Client: The target is a GYD domain-containing protein from Bradyrhizobium: MAAIHPKGAVKDEVVTYFFLIKHTEKGTVQSAAQKKKGVNDVTKVVKKEGGQCNLYSTRGAPFDYVSVMTGITTAAAVRIAAEIETRGTVKATLISGIEIMAARVISGTSPSEKRR

The starting minibinder is: SERLLRELLNLVEDAKKGGPPSEAVARQLVMFIAREIQHSDFSEETKRRIAEEAFQKMVKQGMISKKVKDLIVAGTVAGEEPDAIGAVVALNN

The two are predicted to dock like this:
Amino acid sequence: MAAIHPKGAVKDEVVTYFFLIKHTEKGTVQSAAQKKKGVNDVTKVVKKEGGQCNLYSTRGAPFDYVSVMTGITTAAAVRIAAEIETRGTVKATLISGIEIMAARVISGTSPSEKRR
Amino acid sequence: SERLLRELLNLVEDAKKGGPPSEAVARQLVMFIAREIQHSDFSEETKRRIAEEAFQKMVKQGMISKKVKDLIVAGTVAGEEPDAIGAVVALNN
């Protein structure tokens, strides 16, 4: 169970994976129904690897979708990216990241900042 | 630098667990590994060493040829875009 921590990550942080997804020329000319099927297929692929994802349609570029995934290893993320690209309708760039700040942390305690 | 290399070597080994490596898996591995090396703070010489060792493990696993390995190491160190580096995997014959 290994996740590659991005540069600057602290040891205990959960790694999140981002798939930056853009249609190829073949994918761009697909019908709305074909594009919807592609979205559903991404969800199935992530569930098969045991992860969770939120998928966002983005506007204007540079990407058509962004998928945010947790609960997977780096190796699983690589496999998901590879499987998504097999139809030739999208290109996926896989990056990793860590959460720097949770927007709804209200209790006032932050273990990582305790000594500061 | 040994920690990044160790993590990359483990990634190559773990990616194989899903079944026989495909060209798509090899391409995605190359893209991800190149990006991780390029975004490190290491010297060019250290980046070249890490790239050589990580991608050589992919050769040993049967994912890429030695010729492809040499090209992607050079591209990684030269700062080429990971997508362009990954496209070289298609030359695996």
């Amino acid at each position: 169970m290994a996740a590659i921590h991005p540069k600057g990550a602290v040891k205990d942080e959960v790694v999140t994976y981002f798939f930056l997804i853009k249609h190829t020329e073949k994918g761009t000319v697909q019908s709305a129904a074909q594009k919807k099927k592609g979205v559903n297929d991404v969800t199935k692929v992530v569930k098969k690897e045991g992860g969770q994802c939120n998928l966002y349609s983005t506007r204007g570029a540079p990407f058509d979708y962004v998928s945010v995934m947790t609960g997977i290893t780096t190796a699983a993320a690589v496999r998901i990216a590879a499987e998504i690209e097999t139809r030739g309708t999208v290109k996926a760039t896989l990056i990793s990241g860590i959460e720097i700040m949770a927007a709804r942390v209200i209790s006032g305690t932050s273990p990582s900042e305790k000594r500061r | 630098s040994e920690r990044l290399l160790r993590e990359l070597l483990n990634l190559v080994e773990d990616a194989k667990k899903g079944g026989p490596p495909s060209e798509a898996v090899a391409r995605q591995l190359v893209m991800f590994i190149a990006r991780e090396i390029q975004h490190s703070d290491f010297s060019e010489e250290t980046k070249r060493r890490i790239a050589e060792e990580a991608f050589q493990k992919m050769v040993k696993q049967g994912m890429i040829s030695k010729k492809v390995k040499d090209l992607i190491v050079a591209g990684t160190v030269a700062g080429e875009e990971p997508d362009a580096i990954g496209a070289v995997v298609a030359l695996n014959n």

Consultant: All structures and binding effects here are computed rather than measured, so they may be mistaken.

Client: The first mutant changes binder Glu36 to Gln in helix 2, where the glutamate grazes target Ile4 and Ser96. Does that damage binding?

Consultant: It doesn't; predicted binding improves, and this mutant becomes the incumbent. Gln36 rests against target Ile4, probably because a neutral amide is easier than a charge to place beside a hydrophobic side chain.

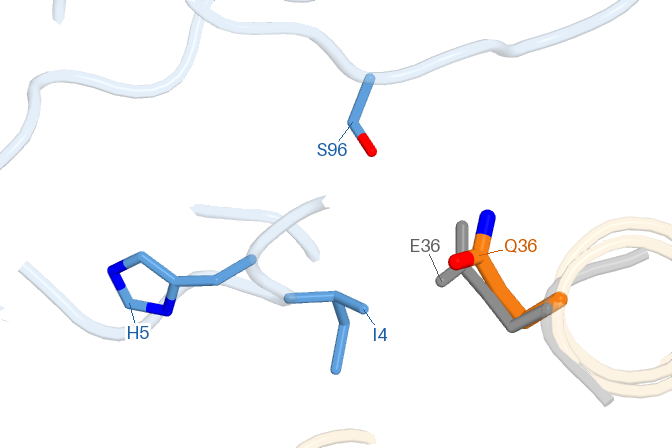
Binder Glu36 to Gln near target Ile4, His5 and Ser96, with the old side chain gray, the new one orange and target residues blue. These views use one predicted model apiece and draw its polar contacts as dashes; only those that persist from model to model count as bonds in the text.

Client: Binder Phe32, also in helix 2, contacts target Ile4, Thr74 and Leu94, while binder Gln36 meets that same isoleucine. Is binding preserved, improved or reduced after Phe32 to Met with Gln36 to Met?

Consultant: Sharply reduced, in the prediction, so the incumbent stays. No reliable bound arrangement emerges. Flexible methionine may be a poor substitute for a flat ring, but either substitution could be responsible.

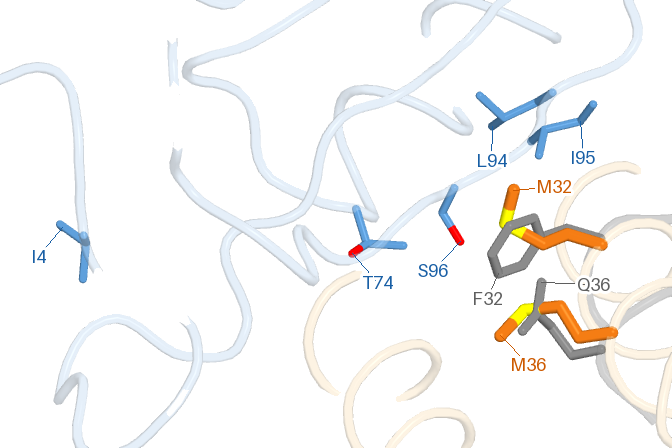
Binder Phe32 to Met and Gln36 to Met, with target Ile4, Thr74, Leu94 and Ser96.

Client: Binder Val88, in helix 5, has no lasting contact with the target. Describe the consequence of Val88 to Ala.

Consultant: Decline, as modelled, so valine stays. Alanine makes no lasting contact either, and the interface doesn't explain the result.

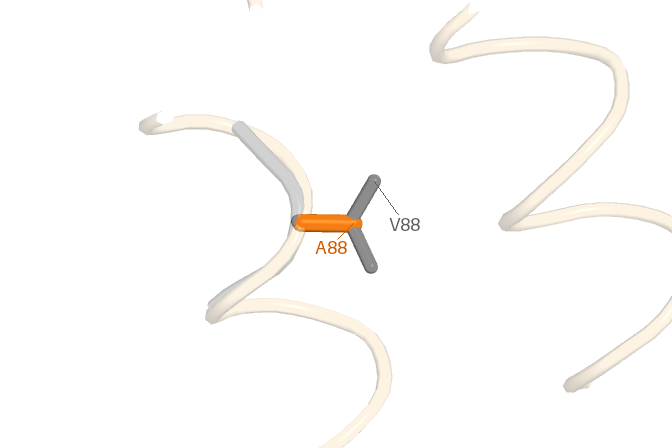
Binder Val88 to Ala, with no target residue near enough to draw.

Client: In the incumbent, Glu7 of helix 1 lies against target Ile4 and hydrogen-bonds to both the backbone and side chain of target His5. Glu7 to Gln: keep or toss?

Consultant: Toss; predicted binding worsens. Gln7 still meets target Ile4 but loses the bonds to His5. The two side chains are similar in shape, which suggests that the carboxylate itself matters.

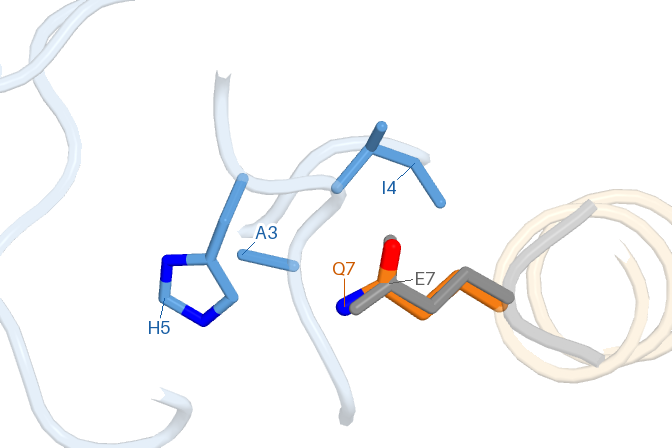
Binder Glu7 to Gln, with target Ala3, Ile4 and His5.

Client: In binder helix 1, Leu11 nestles among target Ile4, Thr74 and Ala75, while Asp14 only brushes target Ala2, Ala75 and Arg79. What does Leu11 to Ser with Asp14 to Leu do to the interaction?

Consultant: It is predicted to loosen it greatly, and both are dropped. Ser11 retains only target Thr74, and Leu14 hardly reaches target Ala75. New contacts from binder Phe32 to target Ile95 and binder Arg35 to target Thr93 don't compensate. Lost hydrophobic bulk at position 11 is a plausible cause, though the pair doesn't isolate it.

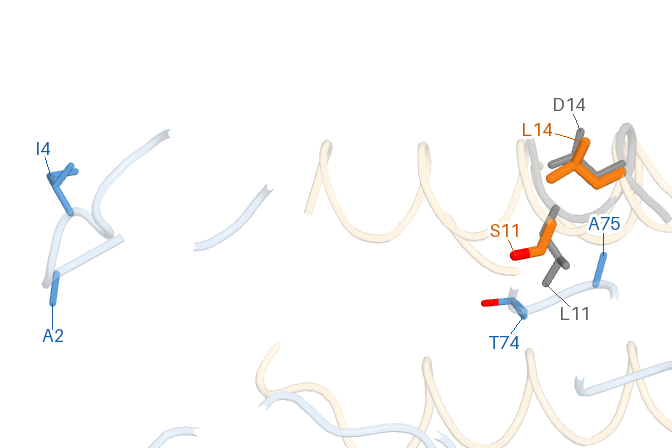
Binder Leu11 to Ser and Asp14 to Leu, with target Ala2, Ile4, Thr74 and Ala75.

Client: Assess whether Glu7 to Ala damages binding, given that this binder glutamate touches target Ile4 and bonds to His5.

Consultant: It does; computed binding suffers, so Glu7 remains. Ala7 still touches target Ile4, and binder Leu8 now joins it, but the bonds to target His5 are gone. As with glutamine, packing alone seems unable to replace them.

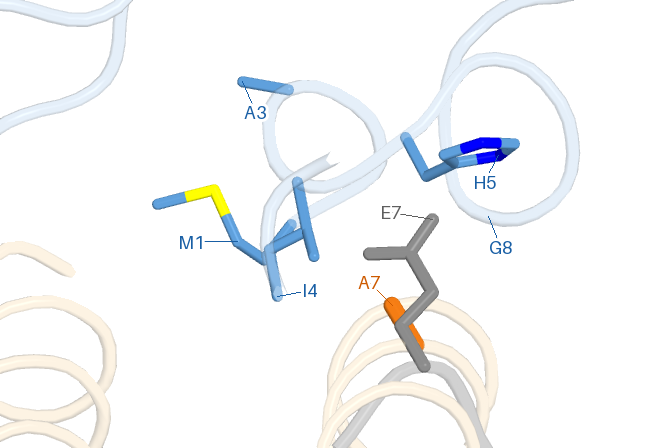
Binder Glu7 to Ala, with target Ala3, Ile4, His5 and Gly8.

Client: Next come binder Leu11 to Phe and Gln36 to Glu. Both old residues contact target Ile4, and the leucine also meets Thr74 and Ala75. Is binding preserved, improved or reduced?

Consultant: Greatly reduced, by prediction, and the incumbent stands. The binder shifts on the target. Phe11 keeps only target Thr74, Glu36 hydrogen-bonds to target Ser96, and binder Phe32 trades target Thr74 for Ile95. The ring may fit poorly where leucine sat, but undoing the earlier gain at position 36 probably costs something too.

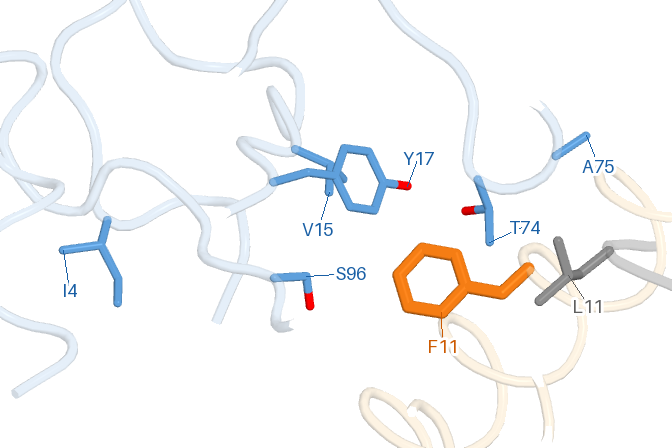
Binder Leu11 to Phe, with target Ile4, Val15, Tyr17, Thr74 and Ala75.

Client: Give me a verdict on binder Phe32 to Ile alone, replacing the ring that sits against target Ile4, Thr74 and Leu94.

Consultant: Decline, and a steep one in the prediction, so Phe32 stays. The mutant has no dependable placement on the target. Isoleucine is hydrophobic too, but shorter and branched near the backbone, so size and shape likely count here.

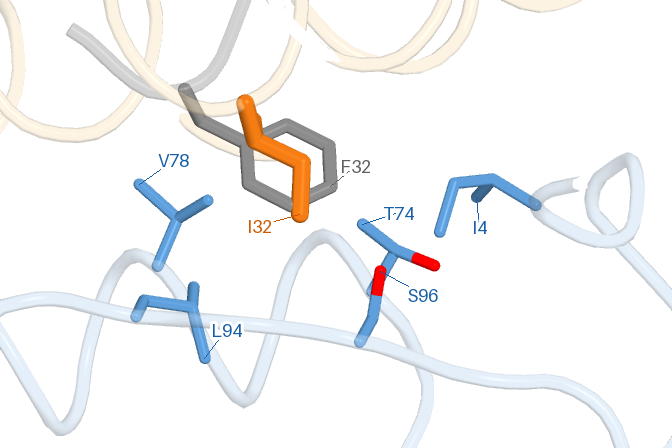
Binder Phe32 to Ile, with target Ile4, Thr74, Val78 and Leu94.

Client: Binder Ala15, in helix 1, just grazes target Ala75, and binder Asp83, in helix 5, has no steady partner on the target. Ala15 to Ile with Asp83 to Glu: keep or toss?

Consultant: Keep; predicted binding improves, and both enter the incumbent. Ile15 presses against target Ala75 and Val78, while binder Leu29 eases away from that valine. Glu83 hydrogen-bonds to target Thr93. Each longer side chain appears to bridge a gap, one hydrophobic and one polar, but neither can be credited alone.

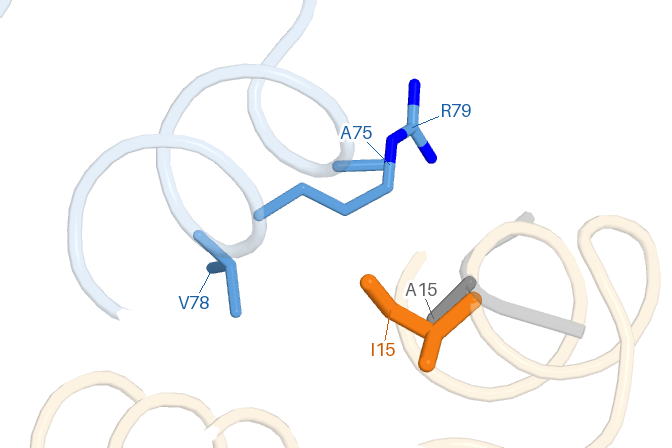
Binder Ala15 to Ile, with target Ala75, Val78 and Arg79.

Client: Binder Gln28, in helix 2, lies on target Ala81 and Ala82 and hydrogen-bonds to target Glu85 and the Ala92 backbone. Say what Gln28 to Phe does to the interaction.

Consultant: It loosens the modelled interaction severely, so glutamine stays. The ring spreads over target Val78, Ala81, Ala82, Glu85, Ala92 and Leu94 without hydrogen bonding. Binder Phe32 loses a contact with target Ser96, and binder Glu83 swaps its bond to target Thr93 for a salt bridge with Lys91. Covering polar groups without satisfying them probably costs more than the broader packing earns.

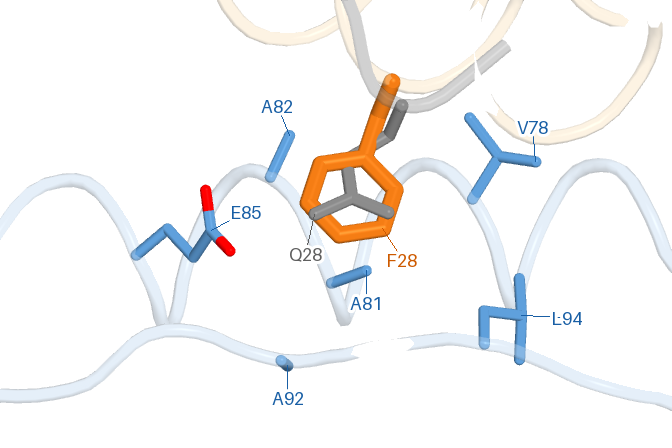
Binder Gln28 to Phe, with target Val78, Ala81, Ala82, Glu85, Ala92 and Leu94.

Client: Binder Arg27 forms a salt bridge with target Glu85 but sits near the like charge of target Lys91. Its neighbour Gln28 bonds to target Glu85 and Ala92. Does Arg27 to Lys with Gln28 to Arg damage binding?

Consultant: It does; predicted binding suffers badly, and neither is kept. Yet both new residues form salt bridges with target Glu85, and Arg28 retains the bond to the target's Ala92 backbone. Binder Glu83 does lose target Thr93. Arginine may be too bulky here, but the contacts don't fully explain so large a drop.

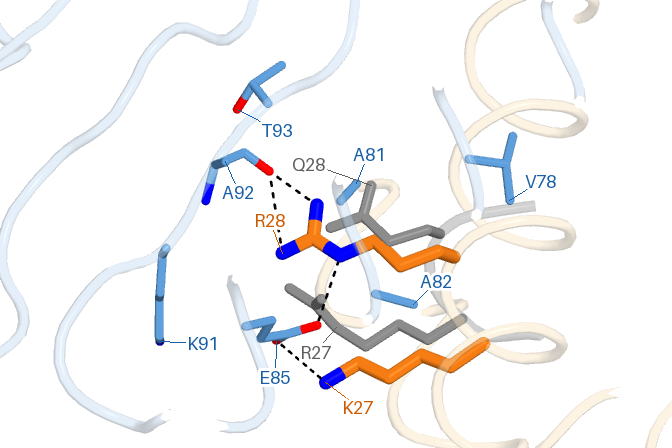
Binder Arg27 to Lys and Gln28 to Arg, with target Glu85, Lys91, Ala92 and Thr93.

Client: The incumbent's Phe32 now touches target Ile4, Thr74, Leu94 and Ser96. Is binding preserved, improved or reduced following Phe32 to Leu?

Consultant: Reduced by a wide margin, as computed, so the ring stays. Leu32 reaches only target Leu94. Elsewhere, binder loop residue Asp41 loses its packing and salt bridge with target Lys7, and binder Glu83 loses target Thr93. The ring seems to span this surface and help seat the rest of the binder.

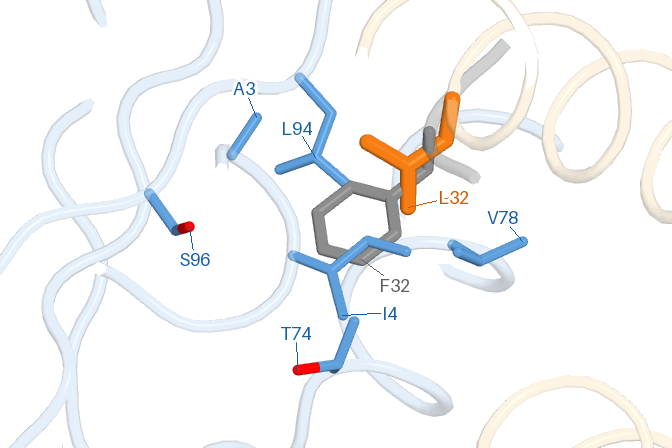
Binder Phe32 to Leu, with target Ile4, Thr74, Leu94 and Ser96.

Client: Binder Arg3, in helix 1, leans on target His5 and hydrogen-bonds to it and to the Ala9 backbone. Binder Glu83 bonds to target Thr93. A verdict on Arg3 to Lys with Glu83 to Leu?

Consultant: Decline is the prediction, leaving the incumbent in place. Neither new residue holds a target contact. Binder Glu7 also loses its bonds to target His5, and binder Phe32 parts from target Ile4. The missing hydrogen bonds probably contribute, though each substitution's share is unclear.

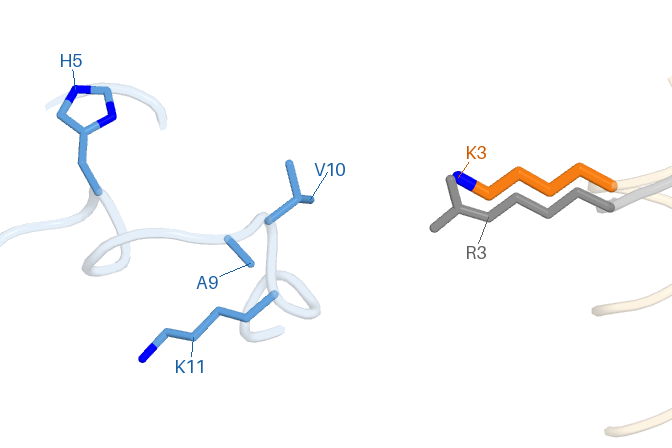
Binder Arg3 to Lys, with target His5, Ala9, Val10 and Lys11.

Client: Binder Phe32 covers target Ile4, Thr74, Leu94 and Ser96, and binder Asp41 pairs with target Lys7. Phe32 to Thr with Asp41 to Tyr: keep or toss?

Consultant: Toss; expected binding is far weaker. Thr32 meets only target Val78, and Tyr41 finds no stable partner. Binder Arg3 loses its bond to target Ala9, as binder Glu7 does with target His5. Removing the ring could be enough, judging by the single substitutions there, so the salt bridge's worth remains uncertain.

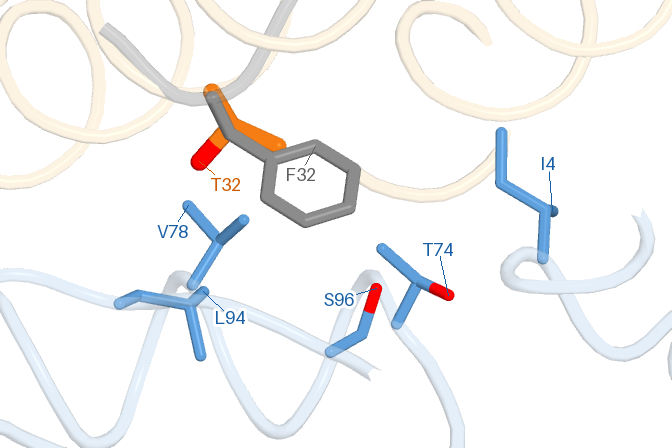
Binder Phe32 to Thr, with target Ile4, Thr74, Val78 and Leu94.

Client: Binder Arg3 bonds to target His5 and Ala9, while Leu8, on the same binder helix, skims target Ile4. What does Arg3 to Ile with Leu8 to Phe do to the interaction?

Consultant: Nothing notable; the predicted interaction holds, and the incumbent is retained. Ile3 has no steady target contact, Phe8 settles against target Ile4, and binder Gln36 leaves that isoleucine to hydrogen-bond with target Ser96. Either the new contacts offset the loss, or the arginine contributes little.

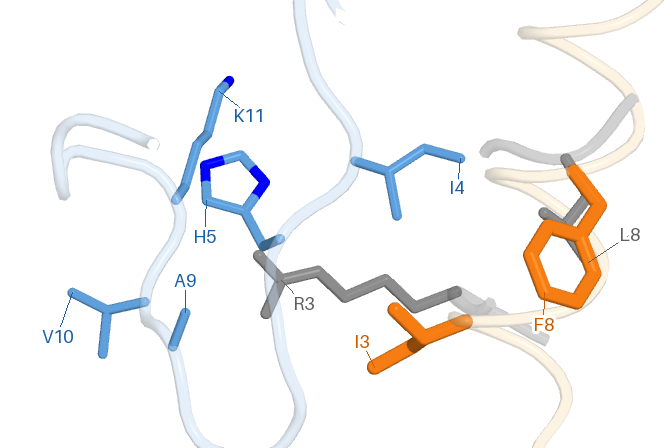
Binder Arg3 to Ile and Leu8 to Phe, with target Ile4, His5 and Ala9.

Client: Binder Leu29, in helix 2, now makes only glancing contact with target Val78. Assess whether Leu29 to Arg damages binding.

Consultant: It does; modelled binding suffers heavily, and leucine stays. There is no trustworthy complex to inspect. A long, charged side chain may be unwelcome beside the hydrophobic valine, or may disturb the binder's own packing.

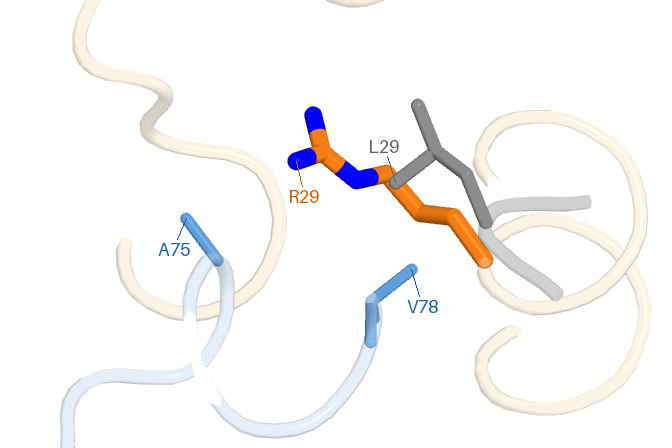
Binder Leu29 to Arg, with target Ala75 and Val78.

Client: Which design comes out best overall?

Consultant: The incumbent carrying Glu36 to Gln, Ala15 to Ile and Asp83 to Glu. It is predicted to bind far better than the start, with a confidently modelled interface. Its sequence is: SERLLRELLNLVEDIKKGGPPSEAVARQLVMFIARQIQHSDFSEETKRRIAEEAFQKMVKQGMISKKVKDLIVAGTVAGEEPEAIGAVVALNN

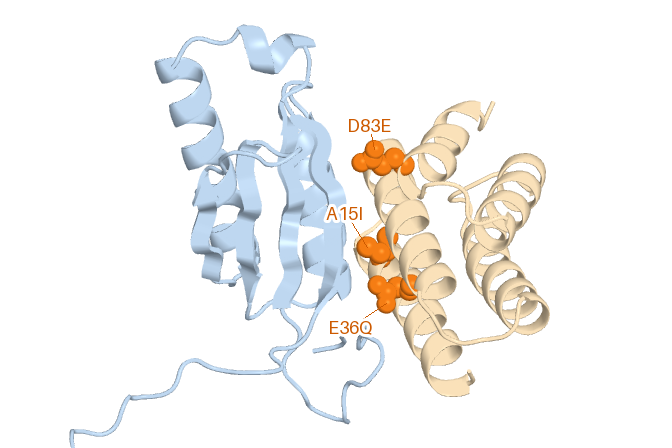
The whole final complex, with the target pale blue, the binder pale orange and side chains that differ from the start as orange spheres.

Client: What does this target want from a binder?

Consultant: The predictions favor a closely fitted hydrophobic centre. Binder Phe32 spans target Ile4, Thr74, Leu94 and Ser96, and neither leucine nor isoleucine can stand in for its ring. Binder Leu11 covers target Ile4, Thr74 and Ala75, and binder Ile15 extends the patch to target Val78, although the evidence for those two comes from paired substitutions.

Around that centre, they favor specific polar partners: a carboxylate at binder position 7 for target His5, glutamine at 28 for target Glu85 and the Ala92 backbone, and a neutral amide at 36 beside target Ile4. The best design also pairs binder Glu83, Arg27 and Asp41 with target Thr93, Glu85 and Lys7, respectively, though none is tested alone. Binder Arg3 appears replaceable, at least alongside Phe8.

The predictions argue against giving up the ring at binder position 32, trading hydrogen bonds for bulk at 28, putting arginine at 29 or trimming Val88 to alanine. The last two suggest that a residue with little or no target contact is not necessarily free to change.